Client: The target is a DUF465 domain-containing protein from Polyangiaceae: MTKQVQLSQGAESGADRLSEVEALHRSLDARIQELARRVYLTPAEQIEVADLKKQKLKLKDEIHALRMGSS

The starting nanobody is: EVQLVESGGGLVQPGGSLRLSCAASDYLSSNDSFGWYRQAPGKGREFVAAIFRYGISSYADSVKGRFTISRDNSKNTVYLQMNSLRAEDTAVYYCAAERSIFLRPKYWGQGTQVTVSS

This is the structural model for those sequences.
């Protein structure tokens, strides 16, 4: 019986979505750089860095796709 | 399947503060991503803030330094603390969610109106 409410899908700006993904990419990059400055990483932090690098790469691919789609 | 219900909107003077809440119907995982978007009259939906795995937050440039996204998994709730509100922040604010750490919203709330006016 659960229902998701979707509001009207107004026009989305390609530039706004690109800005969103770029902001996410910058945030992941900042965290990766913070961890890279440490002398030691815990096993959990090593897993975090590896995971963030994978997600950063996915975001970079999306940025590339959005830029190719915009004029 | 996630259902999202926003609350906390209202009328506030410029310079004021509001805290929006987004209650999720399903269990919140540290792997889930959540975001806030807004839509002003006659404009498209605009990214505001996102929070995802490891507590990493991201913000649109227009709100950075004024808004803070946070989550409380014990309450299944995501928050948006909005400070130093301006007239241009007037919009319907939507909570959104995705079942991954890469924010790509698939679930949306109904929205809550925020009006910043003298």
């Amino acid at each position: 019986m659960t229902k998701q409410v979707q509001l009207s899908q107004g026009a989305e700006s390609g530039a706004d979505r690109l800005s969103e993904v770029e902001a996410l990419h910058r945030s992941l990059d900042a965290r990766i750089q913070e961890l890279a400055r440490r002398v030691y990483l815990t096993p959990a932090e090593q897993i975090e860095v590896a995971d963030l690098k994978k997600q950063k790469l996915k975001l970079k691919d999306e940025i590339h796709a959005l830029r190719m789609g915009s004029s | 399947e996630v259902q999202l219900v926003e609350s906390g909107g209202g009328l506030v003077q410029p310079g004021g503060s509001l805290r929006l809440s987004c209650a999720a119907s399903d269990y919140l995982s540290s792997n889930d991503s959540f975001g806030w978007y807004r839509q002003a009259p006659g404009k498209g939906r605009e990214f505001v803030a996102a929070i995802f795995r490891y507590g990493i937050s991201s913000y649109a440039d227009s709100v950075k330094g004024r808004f803070t996204i946070s989550r409380d998994n014990s309450k299944n709730t995501v928050y948006l603390q909005m400070n130093s509100l301006r007239a241009e922040d007037t919009a319907v604010y939507y909570c959104a969610a995705e079942r991954s750490i890469f924010l790509r919203p698939k679930y949306w709330g109904q929205g809550t109106q925020v009006t910043v006016s003298s």

Consultant: All the structures and binding outcomes here come from computation, not measurement.

Client: Numbering each chain sequentially, what happens with binder serine 58 to arginine and isoleucine 101 to threonine?

Consultant: The variant scores far below the starting design, which remains the reference. In CDR2, Ser58 hydrogen-bonds to target Ser27 and the backbone of Ala23 and Leu24, while Ile101 in CDR3 rests against target Gln55. The variant has no reliable placement, but arginine is plausibly too bulky so close to the helix.

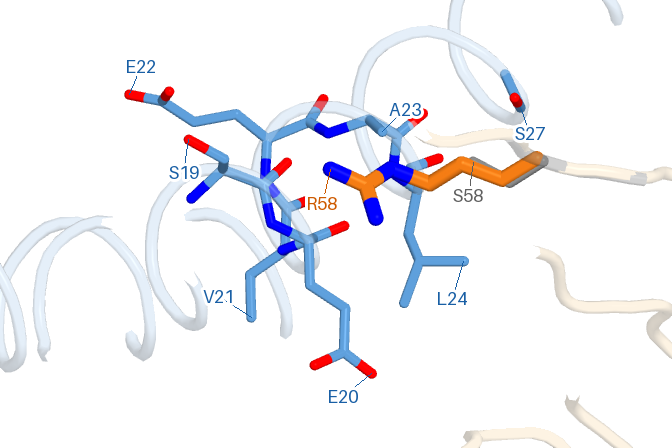
Serine 58 to arginine, overlaid on the reference pose near target Ala23, Leu24 and Ser27, with the old side chain gray, the new orange and the target blue. Dashes in these pictures mark polar contacts in a single prediction; a bond that most other predictions lack is treated as absent in the text.

Client: What about tyrosine 54 to threonine with arginine 104 to tyrosine?

Consultant: That is predicted to be strongly deleterious. Tyr54 in CDR2 lies against target Glu48, Asp51 and Leu52 and hydrogen-bonds to Asp51, while Arg104 in CDR3 forms a salt bridge with target Glu62. The new contacts are uncertain, though threonine lacks the ring's reach and tyrosine lacks arginine's charge.

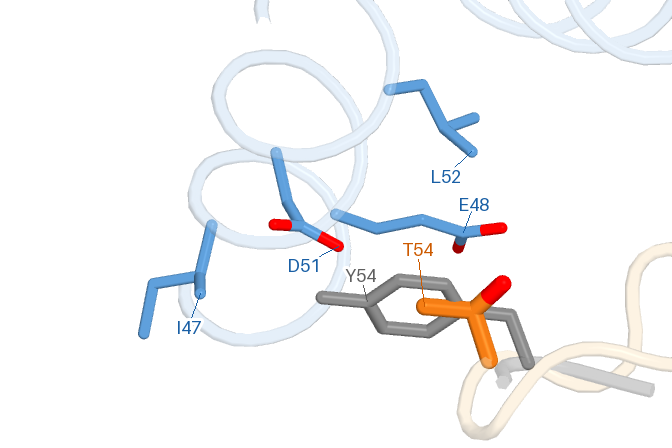
Tyrosine 54 to threonine, beside target Glu48, Asp51 and Leu52.

Client: And isoleucine 56 to glutamine, serine 57 to threonine and phenylalanine 102 to arginine?

Consultant: They come out far behind in the prediction, with no dependable pose. In CDR2, Ile56 nestles among target Ser27, Leu28, Arg31 and Leu52, and the Ser57 backbone hydrogen-bonds to target Ser27. Phe102 in CDR3 covers target Leu59. Long polar side chains may suit those leucines poorly, but no edit is isolated.

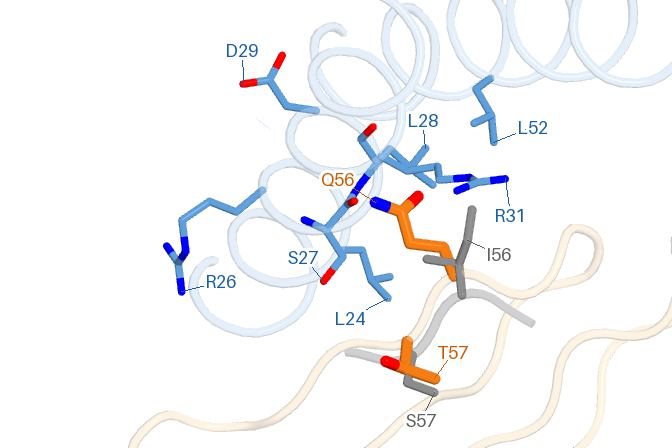
Isoleucine 56 to glutamine and serine 57 to threonine, overlaid on the reference pose near target Ser27, Leu28, Arg31 and Leu52.

Client: How do tyrosine 54 to glutamate and serine 58 to asparagine fare?

Consultant: The pair is computed to be highly unfavorable, and its position on the target is unclear. Glutamate would put a negative charge where the ring meets target Glu48 and Asp51, so repulsion is a reasonable guess. Asparagine might also crowd serine's spot beside target Ala23 and Leu24.

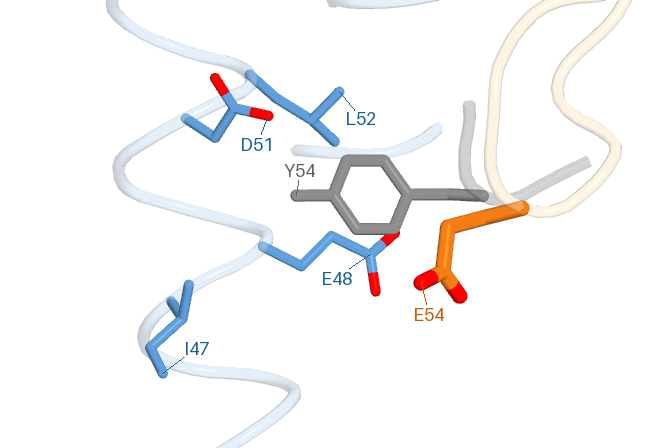
Tyrosine 54 to glutamate, overlaid on the reference pose near target Glu48, Asp51 and Leu52.

Client: What comes of phenylalanine 52 to glycine and tyrosine 59 to phenylalanine, both in CDR2?

Consultant: This variant scores below the reference. Binder Phe52 leans on target Leu24, whereas Tyr59 only grazes target Ala23. The new arrangement is uncertain, but I suspect that glycine, having no side chain, leaves the hydrophobic leucine uncovered.

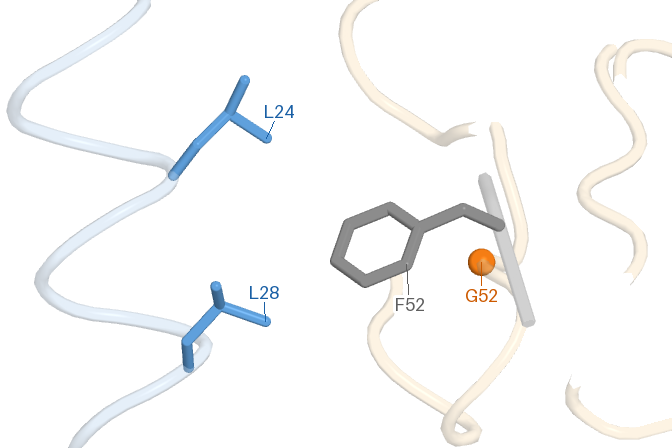
Phenylalanine 52 to glycine, beside target Leu24 and Leu28.

Client: Suppose the edits are phenylalanine 52 to isoleucine, serine 58 to alanine and phenylalanine 102 to histidine?

Consultant: Together they are predicted to be beneficial, and this variant becomes the reference. The pose shifts, with Ile52 keeping the contact with target Leu24. Ala58 gives up serine's hydrogen bonds and sits against target Ala23 and Leu24, a natural setting for a methyl group. His102 retains target Leu59, adds Lys58, and hydrogen-bonds through its backbone to target Arg17. The credit cannot be divided among the edits.

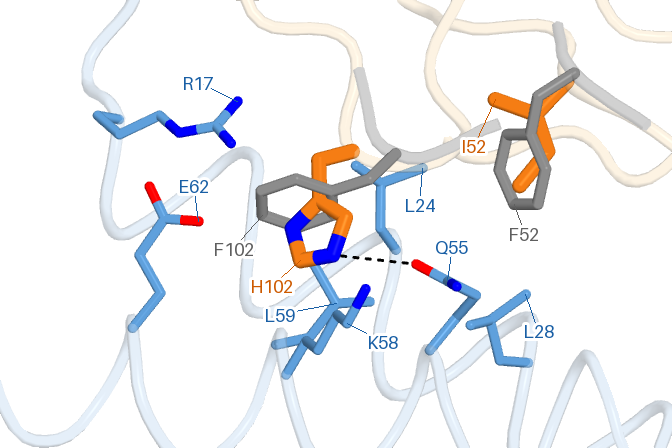
Phenylalanine 102 to histidine and phenylalanine 52 to isoleucine, with target Arg17, Leu24, Lys58 and Leu59.

Client: From there, what about arginine 53 to histidine and tyrosine 59 to isoleucine?

Consultant: They are predicted to be neutral, so the reference stays. In CDR2, position 53 trades a salt bridge with target Asp51 for a hydrogen bond and contact with Gln55, and position 59 remains peripheral. In CDR3, the backbone bond to target Arg17 passes from Leu103 to Ile101, contacts form with target Leu59 and Gln55, and Arg104 loses its bridge to target Glu62. Gains and losses may simply cancel.

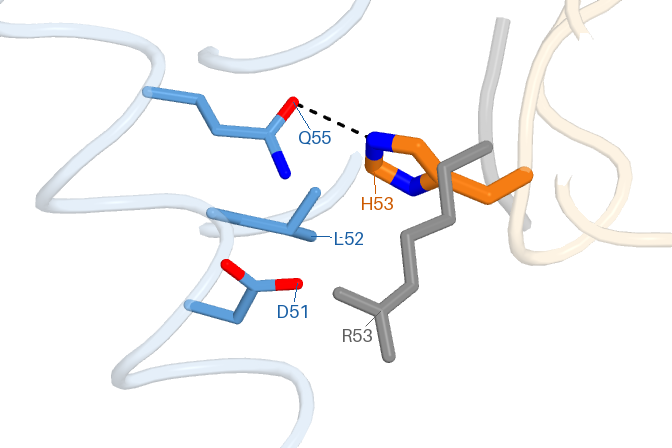
Arginine 53 to histidine, beside target Asp51, Leu52 and Gln55.

Client: And alanine 50 to threonine, tyrosine 54 to glutamine and leucine 103 to isoleucine?

Consultant: That set is predicted to be severely damaging. In the reference, Ala50 in CDR2 just brushes target Leu24, and the Leu103 backbone bonds to target Arg17. Removing the Tyr54 ring from target Glu48, Asp51 and Leu52 could explain the drop, but without a trustworthy pose the other edits remain suspects.

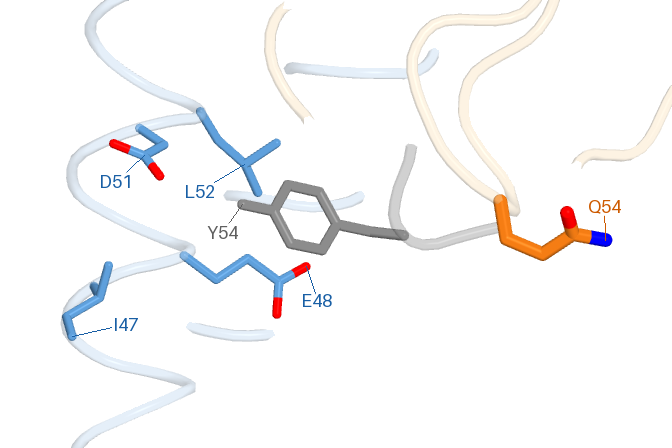
Tyrosine 54 to glutamine, near target Glu48, Asp51 and Leu52.

Client: What do isoleucine 56 to histidine and serine 57 to glutamine do?

Consultant: They score far below the reference, and the binder cannot be placed reliably. Ser57 bonds to target Ser27 through its backbone, which glutamine could also do. Histidine seems the likelier problem, since a flat, polar ring may fit poorly where isoleucine meets target Leu28 and Leu52.

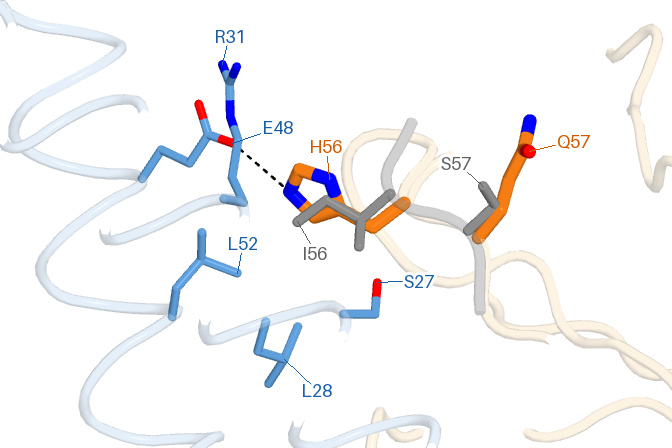
Isoleucine 56 to histidine and serine 57 to glutamine, with target Ser27, Leu28, Arg31 and Leu52.

Client: How about tyrosine 54 to lysine, isoleucine 56 to glutamate and leucine 103 to glutamine?

Consultant: The prediction puts this variant far behind, with its contacts unresolved. Lysine might seem suited to target Glu48 and Asp51, but it sacrifices the ring, and glutamate would bring a charge against target Leu28 and Leu52. Whether position 103 keeps its backbone bond to target Arg17 is unknown.

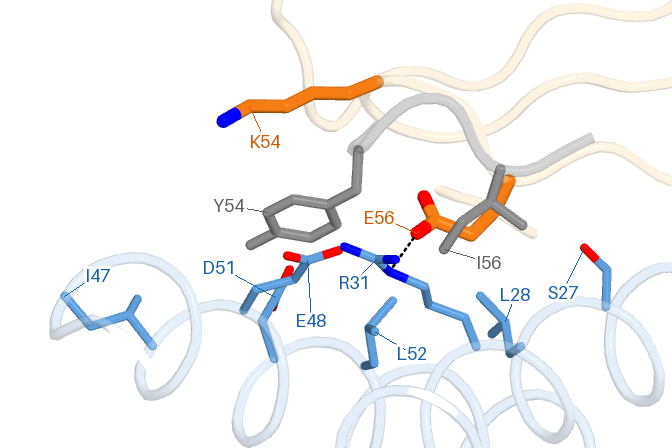
Isoleucine 56 to glutamate and tyrosine 54 to lysine, with target Leu28, Arg31, Glu48, Asp51 and Leu52.

Client: What happens with tyrosine 54 to phenylalanine and alanine 58 to aspartate?

Consultant: This is computed to be very unfavorable, and no convincing pose emerges. Phenylalanine lacks the hydroxyl for bonding to target Asp51. Aspartate would press a larger, charged group into alanine's place against target Ala23 and Leu24. Both edits could contribute.

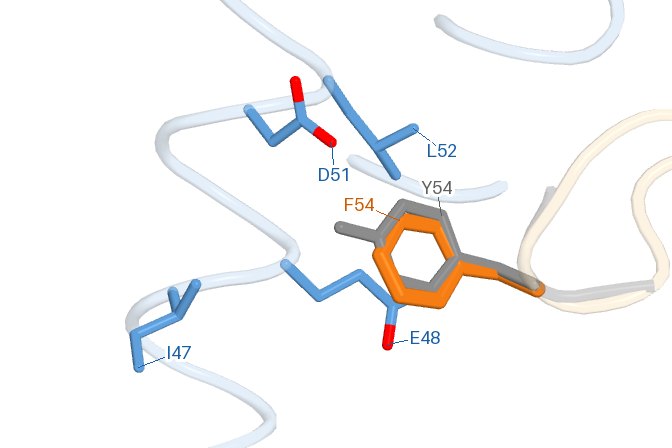
Tyrosine 54 to phenylalanine, overlaid on the reference pose near target Glu48, Asp51 and Leu52.

Client: And tyrosine 54 to phenylalanine with serine 57 to asparagine instead?

Consultant: It is predicted to be deleterious, though less so. Phe54 still lies against target Glu48, Asp51 and Leu52 but loses the hydrogen bond, while Asn57 preserves the backbone bond to target Ser27. I infer that the hydroxyl matters, and that Asp58 probably deepens the previous variant's loss.

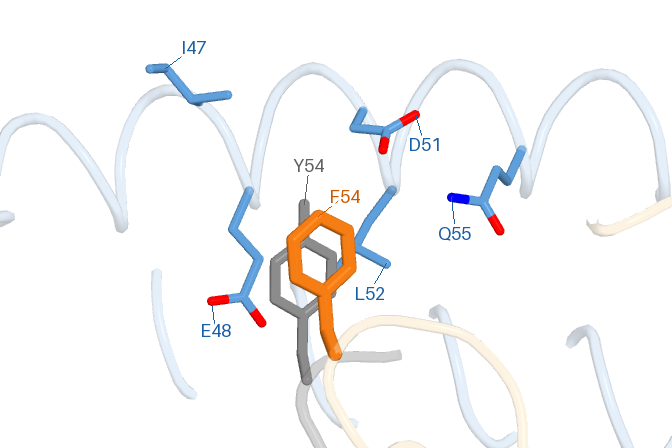
Tyrosine 54 to phenylalanine, beside target Glu48, Asp51, Leu52 and Gln55.

Client: What about tyrosine 54 to histidine and serine 57 to histidine?

Consultant: That variant comes out behind in the prediction. His54 hydrogen-bonds to target Asp51 and touches Glu48 and Leu52, but lacks tyrosine's close packing against Asp51. His57 maintains the backbone bond to target Ser27. A hydrogen bond from position 54 appears insufficient without the larger ring's fit, although His57 may share the blame.

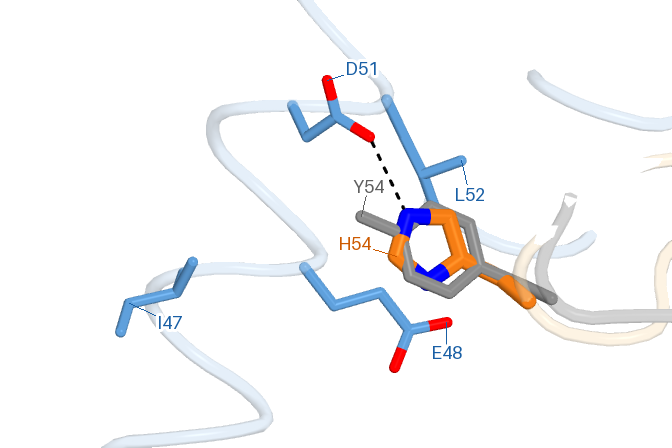
Tyrosine 54 to histidine, with target Glu48, Asp51 and Leu52.

Client: How do tyrosine 54 to phenylalanine, isoleucine 56 to valine and serine 57 to asparagine do together?

Consultant: They score far below the reference. Phe54 again lacks the bond to target Asp51, and Asn57 keeps the one to target Ser27. Val56 reaches target Ser27, Leu28 and Arg31, but no longer Leu52. Only valine separates this from the earlier Phe54 and Asn57 variant, so it accounts for the further drop, probably because isoleucine's extra carbon is needed to reach that leucine.

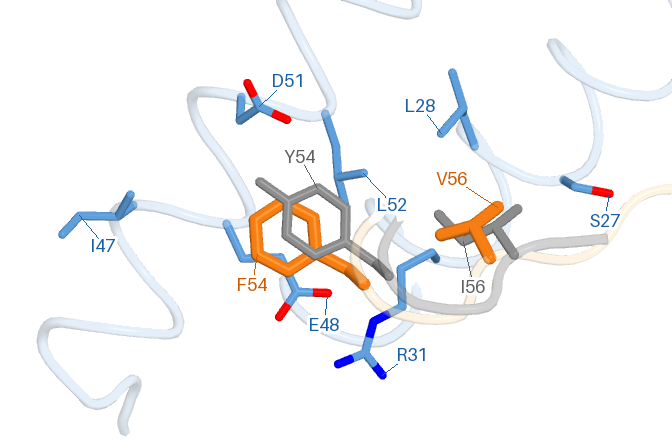
Isoleucine 56 to valine and tyrosine 54 to phenylalanine, with target Leu28, Arg31, Asp51 and Leu52.

Client: What follows from alanine 58 to glycine and arginine 104 to leucine?

Consultant: The pair is computed to be unfavorable. In a shifted pose, Gly58 only skims target Ala23, Leu24 and Ser27, and Leu104 finds no lasting contact to replace the salt bridge with target Glu62. Binder Leu103 also loses its bond to target Arg17. Alanine's methyl may fill useful space, though its effect is not isolated.

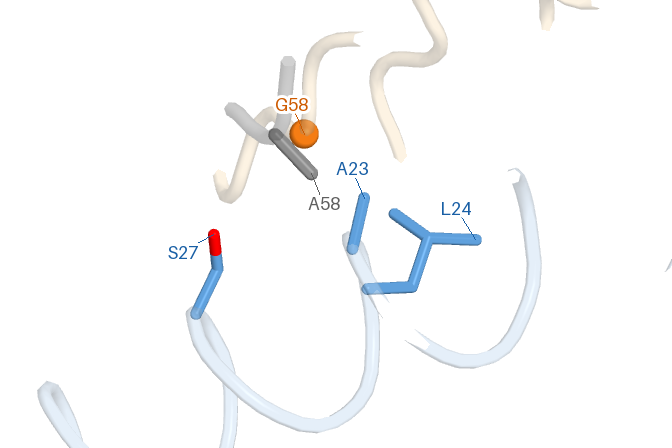
Alanine 58 to glycine, beside target Ala23, Leu24 and Ser27.

Client: And phenylalanine 34 to valine with serine 57 to threonine?

Consultant: This variant is predicted to be advantageous, and both edits enter the reference. Position 34 in CDR1 has no persistent target contact before or after, and Thr57 makes the same backbone bond to target Ser27 as serine. The contacts do not explain the gain. It does suggest that threonine is not the main trouble in the earlier variant with Gln56 and Arg102.

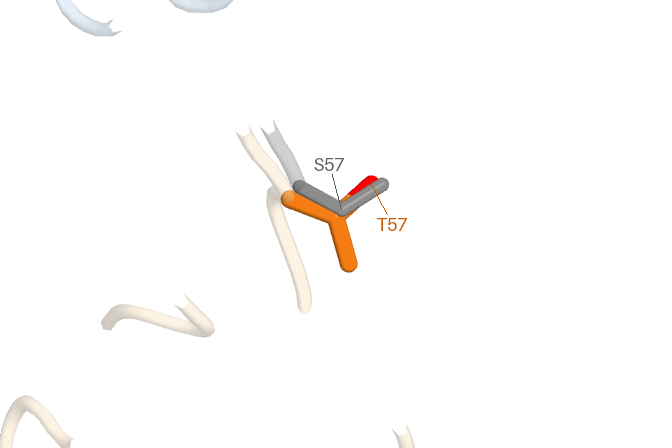
Serine 57 to threonine, with no target residue close enough to be drawn.

Client: What about tyrosine 54 to asparagine and arginine 104 to asparagine?

Consultant: They score below the new reference. Asn54 hydrogen-bonds to target Asp51 and Gln55 and touches Leu52, but not Glu48. Asn104 has no stable partner, so the bridge to target Glu62 disappears. As the pose shifts, Ile52 slides from target Leu24 to Leu28, Ile101 leaves target Gln55, and His102 loses its bond to target Arg17. Binder Glu98 pairs with that arginine but also approaches the like-charged target Glu20. The new polar contacts apparently fail to repay the losses.

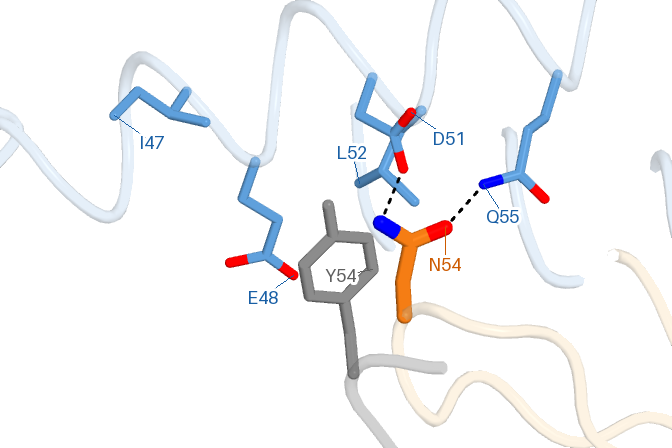
Tyrosine 54 to asparagine, near target Glu48, Asp51, Leu52 and Gln55.

Client: How do tyrosine 54 to glutamate, alanine 58 to valine and tyrosine 59 to asparagine fare?

Consultant: They are predicted to be highly damaging, leaving the pose in doubt. Glutamate would again replace the ring beside the target's acidic Glu48 and Asp51, and valine may be too wide for alanine's place at target Ala23 and Leu24. Tyr59 has only glancing contact with target Ala23 and Arg26, so its replacement may matter less.

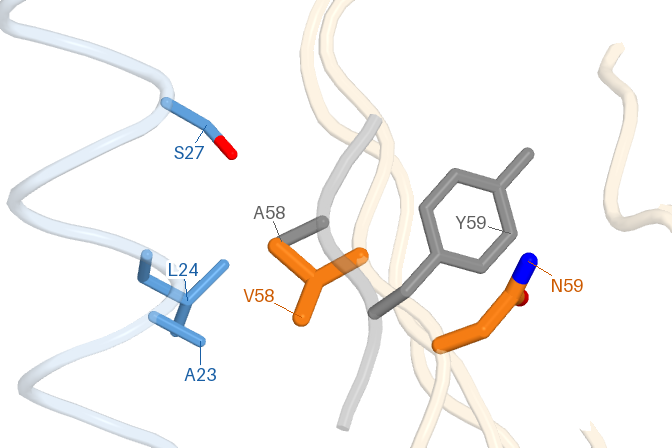
Alanine 58 to valine and tyrosine 59 to asparagine, with target Ala23, Leu24 and Ser27.

Client: What do serine 33 to alanine and glutamate 98 to serine do?

Consultant: They come out ahead in the prediction and are carried forward. Neither position, in CDR1 and CDR3 respectively, holds a steady target contact before or after, yet CDR3 changes partners. Ile101 gains a backbone bond to target Arg17 and contact with Leu59, and His102 settles against target Gln55. His102 and Leu103 release their backbone bonds to target Arg17, and Arg104 loses its bridge to target Glu62. The benefit seems indirect, perhaps from reshaping the loop or removing a negative charge near an acidic surface.

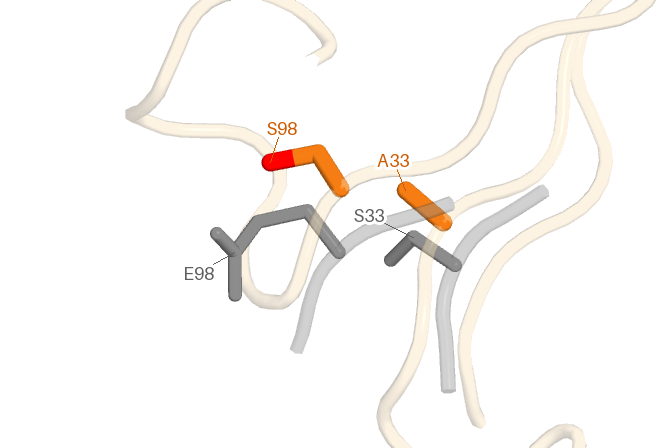
Serine 33 to alanine and glutamate 98 to serine, with no target residue near enough to be drawn.

Client: Which design is best overall?

Consultant: That last variant, which scores far above the start and has a confidently predicted interface. It carries Ala33, Val34, Ile52, Thr57, Ala58, Ser98 and His102: EVQLVESGGGLVQPGGSLRLSCAASDYLSSNDAVGWYRQAPGKGREFVAAIIRYGITAYADSVKGRFTISRDNSKNTVYLQMNSLRAEDTAVYYCAASRSIHLRPKYWGQGTQVTVSS

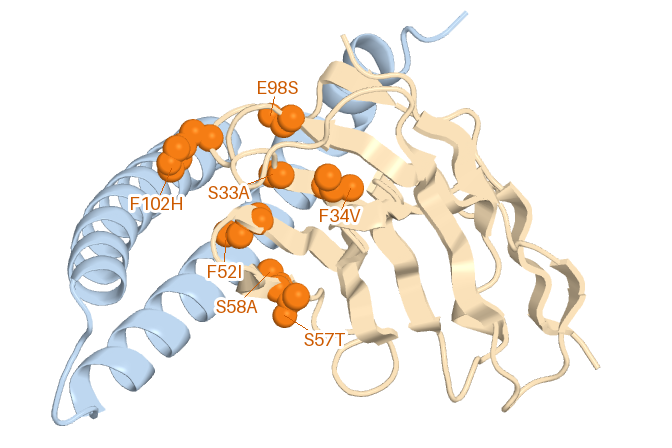
The whole final complex, with the target pale blue, the binder pale orange and the side chains that differ from the start as orange spheres.

Client: So what does this target want from a binder?

Consultant: The predictions favor a closely fitted CDR2. Tyrosine at 54 offers both a ring for target Glu48, Asp51 and Leu52 and a hydrogen bond to Asp51, and every variant replacing it falls behind, though always alongside other edits. Isoleucine at 56 spans target Leu28 and Leu52. A hydrophobic residue at 52 and a small alanine at 58 suit the patch around target Leu24. Position 57 works through its backbone and accommodates threonine.

Around that core, the modelled framework contributes Tyr37 and Phe47 against target Glu20, and Asp61 paired with target Arg26, all untested by edits. In CDR3, Ile101 and His102 cover target Leu59 and hydrogen-bond to target Arg17 and Gln55, respectively. The salt bridges from binder Arg53 and Arg104 appear negotiable, and Arg104 ends up against target Arg17, bonded to the backbone of target Ser13.

The predictions argue against shortening Ile56 or making it polar, placing an acid at 54, putting bulk or charge at 58, and stripping 52 or 58 down to glycine. They also favor looking just outside the interface, where paired edits involving binder positions 33, 34 and 98 accompany computed gains.